# Mutations in a nanobody directed at the Glc operon transcriptional activator

The target is the GntR-type helix-turn-helix domain of the Glc operon transcriptional activator from *Escherichia coli* O6:H1.

Target sequence: RPICEVVAESIERLIIDGVLKVGQPLPSERRLCEKLGFSRSALREGLTVLRGRGIIETAQGRDSRVARL

Starting nanobody, numbered sequentially along the chain: QVQLVESGGGLVQAGGSLRLSCAASGFTSKIDTTGWYRQAPGKQRELVAAIINGVGTNYGDSVKGRFTISRGNAKNTVYLQMNSLSVEDTAVYYCARIDLRRLTDDDDDDYDYWGQGTQVTVSS

All structures and outcomes here come from comparing predicted complexes, and none is measured.

## Arg101Trp and Thr104Phe

The first candidate combines Arg101Trp and Thr104Phe in CDR3, and computed binding falls sharply. Originally, Arg101 grazes target Val19 and Thr104 rests against target Pro27. The mutant cannot be placed reliably on the target. Two large rings may crowd this edge of the interface, though neither can be blamed individually.

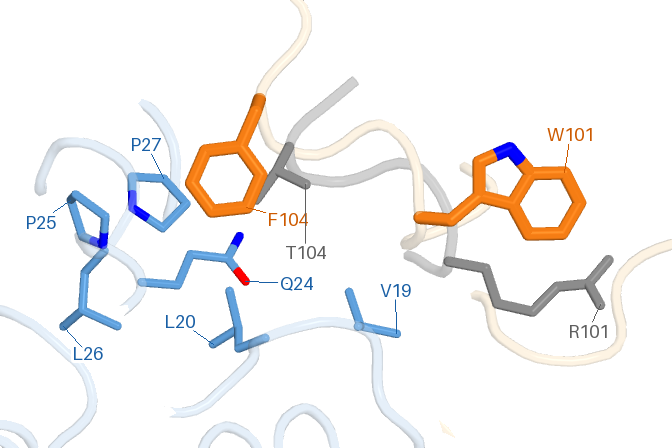
Arg101Trp and Thr104Phe near target Val19 and Pro27, with old side chains gray, new ones orange and target residues blue. Dashes in these pictures mark polar contacts in a single prediction; the description keeps to bonds found in a majority of the models.

## Ile52Tyr and Asn58Leu

Pairing Ile52Tyr with Asn58Leu in CDR2 also ranks far worse. Ile52 lies against target Leu36 and Phe38, while Asn58 touches target Ile3 and Phe38 and hydrogen-bonds to the Gly37 backbone. Leucine's side chain cannot supply that bond, and tyrosine needs more room, but without a dependable pose these explanations remain inferences.

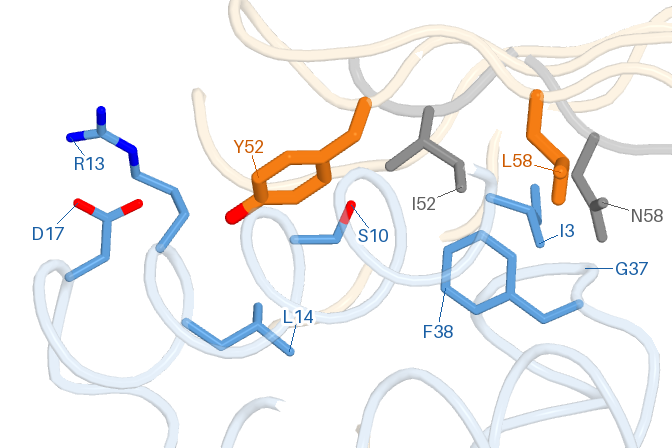
Ile52Tyr and Asn58Leu beside target Ile3, Arg13, Gly37 and Phe38.

## Ile98His and Asp112Tyr

Ile98His with Asp112Tyr leaves computed binding about level, and neither is kept. Both CDR3 positions lose hold of target Lys35, which Ile98 met through packing and Asp112 through a salt bridge. The nanobody shifts, and new contacts may compensate: its Lys30 reaches target Asp17, and its Ile31 reaches target Arg13 and Leu14.

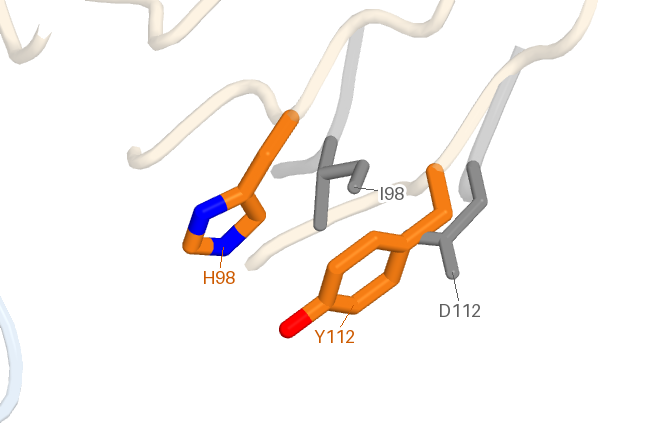
Ile98His and Asp112Tyr, with the old binder superimposed on the new pose.

## Gly54Glu and Asn58Phe

With Gly54Glu and Asn58Phe in CDR2, computed binding goes down. Position 54 has no persistent partner before or after. Phe58 covers target Ile3, Gly37 and Phe38 but lacks asparagine's hydrogen bond. That loss may outweigh gains elsewhere, including salt bridges from binder Asp110 to target Arg31 and Lys35.

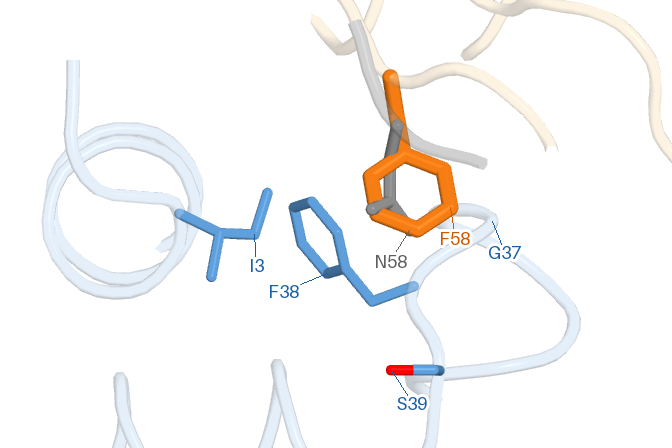
Asn58Phe against target Ile3, Gly37 and Phe38.

## Thr34Ser and Leu103Ile

The candidate carrying Thr34Ser and Leu103Ile ranks better and becomes the working design. Position 34 in CDR1 makes no lasting target contact in either form. In CDR3, Ile103 keeps leucine's contacts with target Pro27 and Lys35 and its backbone hydrogen bond to Arg31, while exchanging Leu32 for Leu14 and Leu36. Branching nearer the backbone may suit this hydrophobic patch, although Ser34 could contribute indirectly.

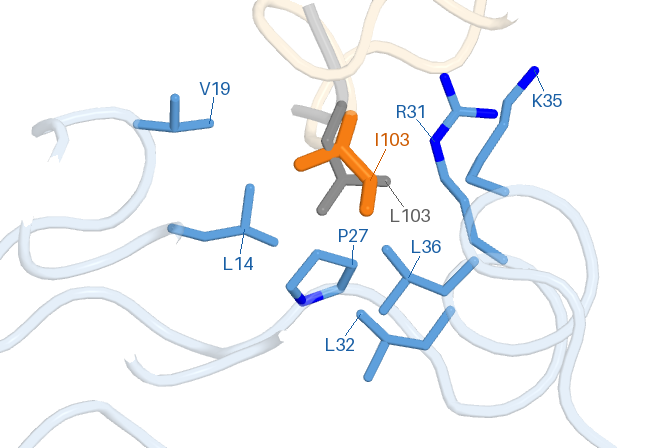
Leu103Ile among target Leu14, Pro27, Leu32, Lys35 and Leu36.

## Asp106Glu

Asp106Glu in CDR3 raises computed binding and is carried forward. Aspartate only brushes target Arg31, whereas glutamate lies along it and hydrogen-bonds to both the side chain and backbone of target Ser28. Since the charge is unchanged, the extra methylene probably supplies the necessary reach.

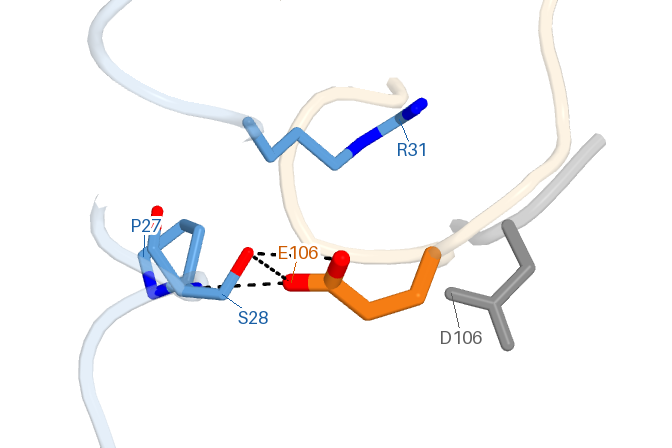
Asp106Glu beside target Pro27, Ser28 and Arg31.

## Ile52Leu and Glu106Leu

Together, Ile52Leu and Glu106Leu rank far below the working design. Ile52 now touches only target Phe38, and leucine adds Leu36. Leu106, however, cannot form glutamate's hydrogen bonds to target Ser28 and scarcely reaches Arg31. Losing this polar anchor is the likelier cause.

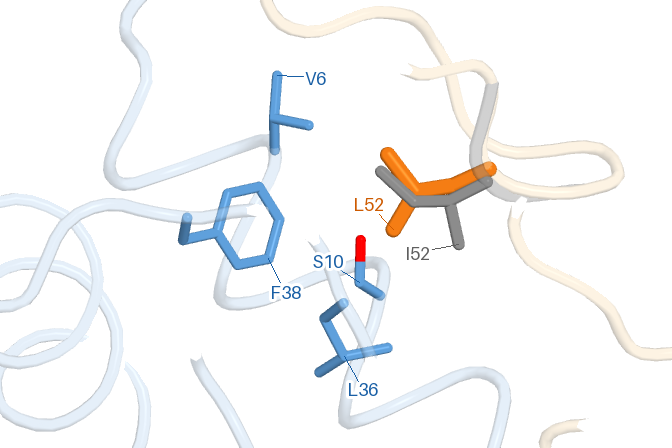
Ile52Leu near target Leu36 and Phe38.

## Arg102Asp and Ile103Tyr

Computed binding drops steeply with Arg102Asp and Ile103Tyr in CDR3. The backbone bond at position 102 moves from target Arg31 to Gln24, and Tyr103 meets target Pro27 and Arg31 while giving up Leu14 and Lys35. The nanobody shifts and loses CDR1 contacts, perhaps because the ring is too large or the reversed charge disturbs an already acidic loop.

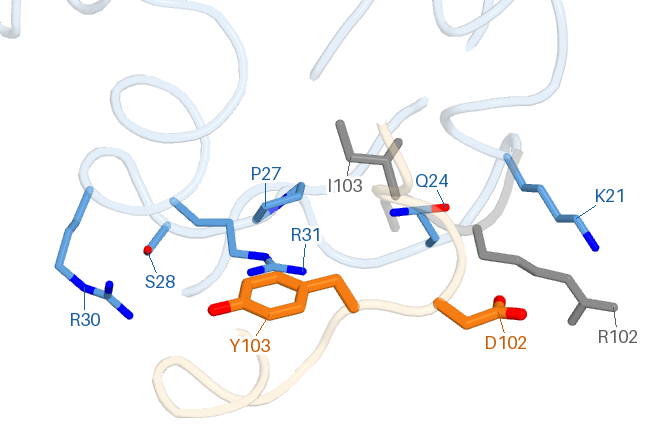
Arg102Asp and Ile103Tyr near target Gln24, Pro27 and Arg31, with the old binder overlaid on the new pose.

## Ile52Thr and Glu106Gln

Ile52Thr plus Glu106Gln ranks far worse. Thr52 retains target Phe38 and adds packing and a hydrogen bond at Leu36. Gln106 bonds to target Arg31 through its backbone but loses Ser28. Glutamine matches glutamate in length, so the carboxylate may matter, though a polar residue at 52 could also be costly.

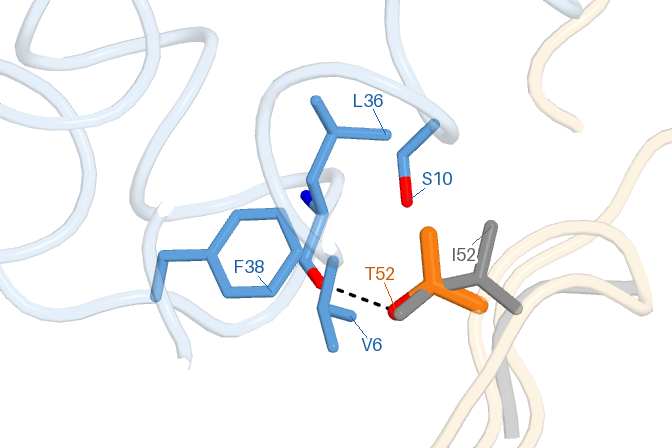
Ile52Thr near target Leu36 and Phe38.

## Asn58Ala and Ile103Glu

Introducing Asn58Ala and Ile103Glu sends computed binding far down, and no reliable pose emerges. Alanine cannot reproduce the hydrogen bond to target Gly37, while glutamate puts a charge where isoleucine met target Leu14 and Pro27. Either change could be responsible.

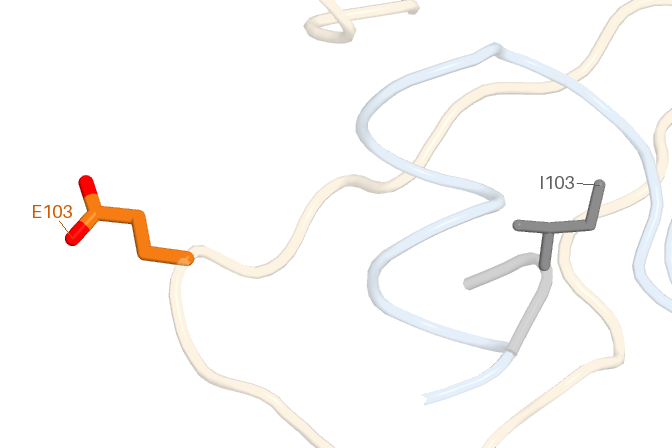
Ile103Glu, with the old binder superimposed on the new pose.

## Arg102Thr

On its own, Arg102Thr ranks worse. The backbone hydrogen bond to target Arg31 survives, so the local contact does not explain the result. The effect may be indirect, since binder Leu47, Asn58 and Ile103 lose packing against target Gly37, Phe38 and Leu14, respectively.

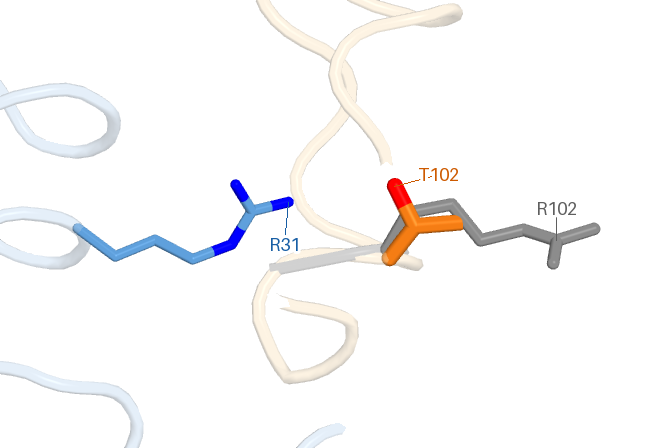
Arg102Thr beside target Arg31.

## Ser34Thr and Glu106Asp

The reversions Ser34Thr and Glu106Asp lower computed binding greatly. Position 34 still has no regular partner, while the shorter Asp106 loses target Ser28 and Arg31. Salt bridges to target Arg31 and Lys35 pass from binder Asp109 to Asp110. The result is consistent with a need for reach at 106, without excluding a role for Ser34.

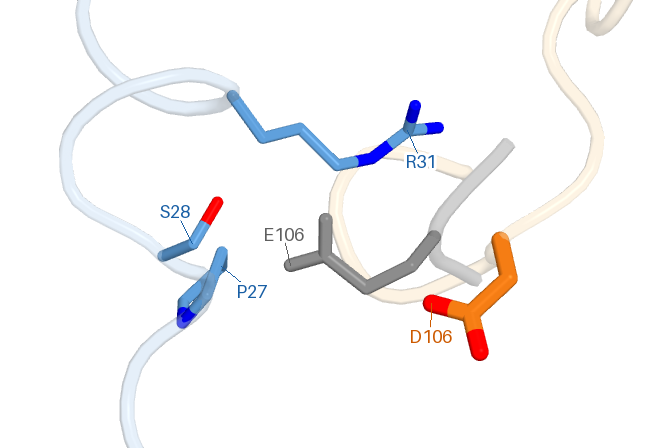
Glu106Asp near target Pro27, Ser28 and Arg31.

## Asp107Tyr

Asp107Tyr leaves the ranking essentially unchanged and is not retained. This CDR3 aspartate only skims target Arg31, and tyrosine instead leans on Arg30. The position appears peripheral enough to tolerate quite different chemistry.

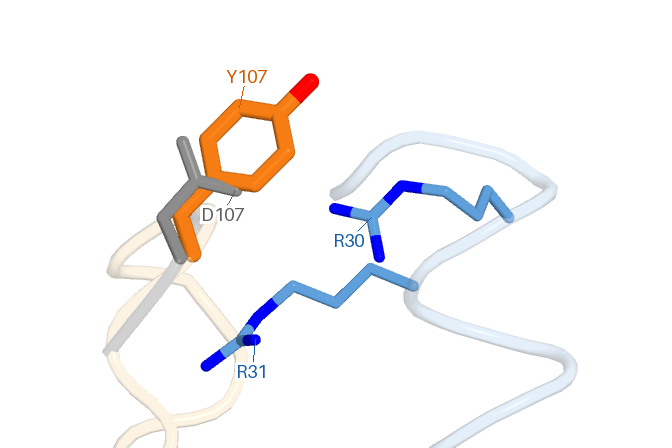
Asp107Tyr beside target Arg30 and Arg31.

## Thr33Val and Asp107Lys

Computed binding goes up with Thr33Val and Asp107Lys, and both enter the working design. In CDR1, Val33 trades threonine's hydrogen bond to the target Lys35 backbone for nonpolar contact with Leu36. Lys107, like aspartate, hardly meets target Arg31. The gain could reflect better packing or reduced repulsion within the acidic CDR3.

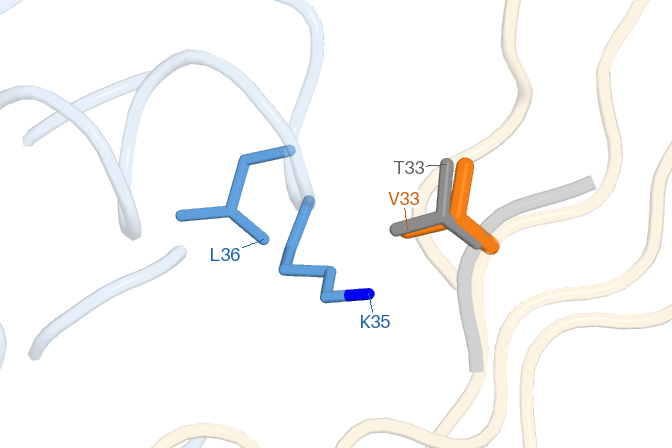
Thr33Val against target Lys35 and Leu36.

## Ile52Tyr and Thr104His

The combination of Ile52Tyr and Thr104His ranks worse. Tyr52 leaves target Phe38 for Ser10, Arg13 and Leu36, while His104 keeps threonine's glancing contacts around target Gln24 and Pro27. Tyrosine may fit less well despite its wider reach, but its effect is not isolated.

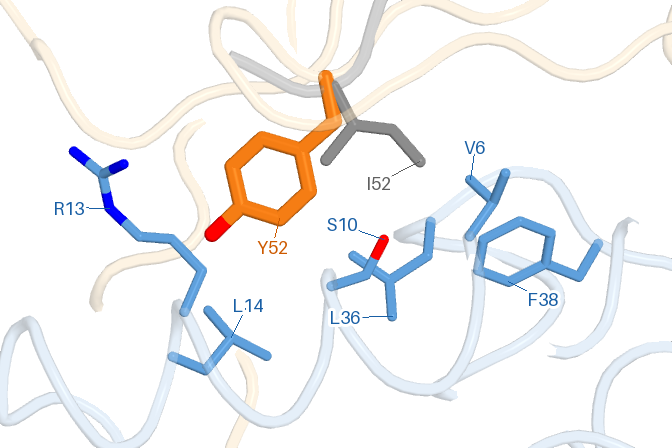
Ile52Tyr among target Ser10, Arg13, Leu36 and Phe38.

## Ile52Val

Ile52Val alone brings computed binding down. Valine keeps target Phe38 and adds Leu36, but binder Leu47 and Ile103 lose target Gly37 and Leu14, and Glu106 loses a backbone bond to target Arg31. The smaller side chain may subtly alter how the nanobody sits.

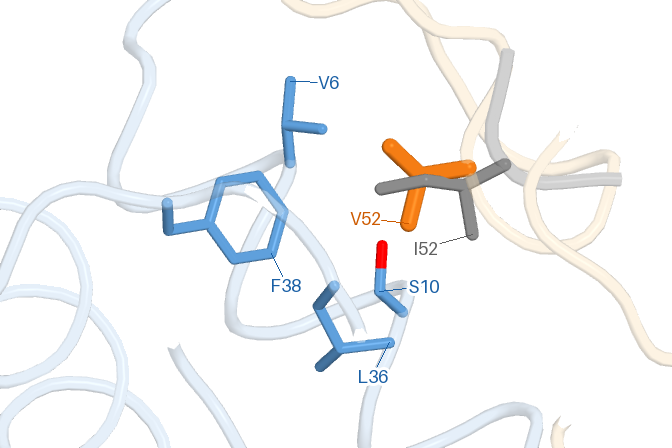
Ile52Val near target Leu36 and Phe38.

## Thr33Val, Thr34Ser, Leu103Ile, Asp106Glu and Asp107Lys

The best design overall carries these five mutations. It ranks far better than the starting nanobody, and its interface is predicted with confidence.

Final sequence: QVQLVESGGGLVQAGGSLRLSCAASGFTSKIDVSGWYRQAPGKQRELVAAIINGVGTNYGDSVKGRFTISRGNAKNTVYLQMNSLSVEDTAVYYCARIDLRRITDEKDDDYDYWGQGTQVTVSS

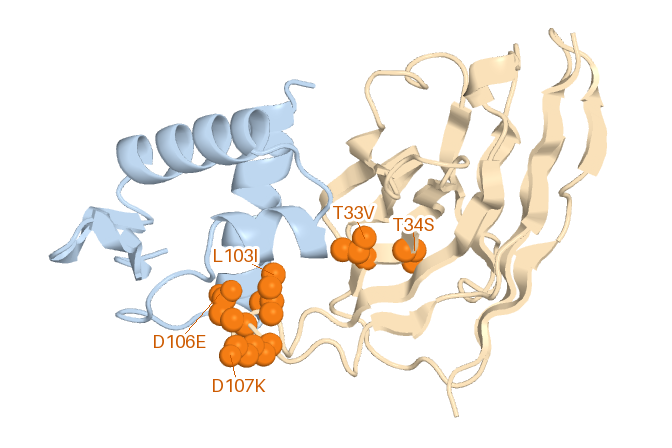
The final complex, with the target pale blue, the binder pale orange and the mutated side chains as orange spheres.

The predictions favor a binder that covers the target's hydrophobic surface with medium-sized aliphatic side chains. Binder Leu100 and Ile103 together cover target Leu14, Pro27, Lys35 and Leu36, while Val33 meets target Leu36. Binder Ile52 meets target Phe38 and is preferred even to valine.

Polar anchors complete the modelled interface. The clearest preference is for glutamate at 106, long enough to hydrogen-bond to target Ser28. Binder Asn58 bonds to the target Gly37 backbone, the CDR3 backbone holds target Arg31, and the acidic Asp109 and Asp112 pair with target Lys35. Arginine is preferred to threonine at 102, whereas 107 tolerates variety.

The predictions disfavor shortening or neutralizing Glu106, making position 58 nonpolar, placing tyrosine at 52 or 103, and putting an acid at 103, although most of this evidence comes from paired mutations. Added contacts alone do not ensure a better ranking, and the favored changes at the interface are modest adjustments of shape, polarity and reach.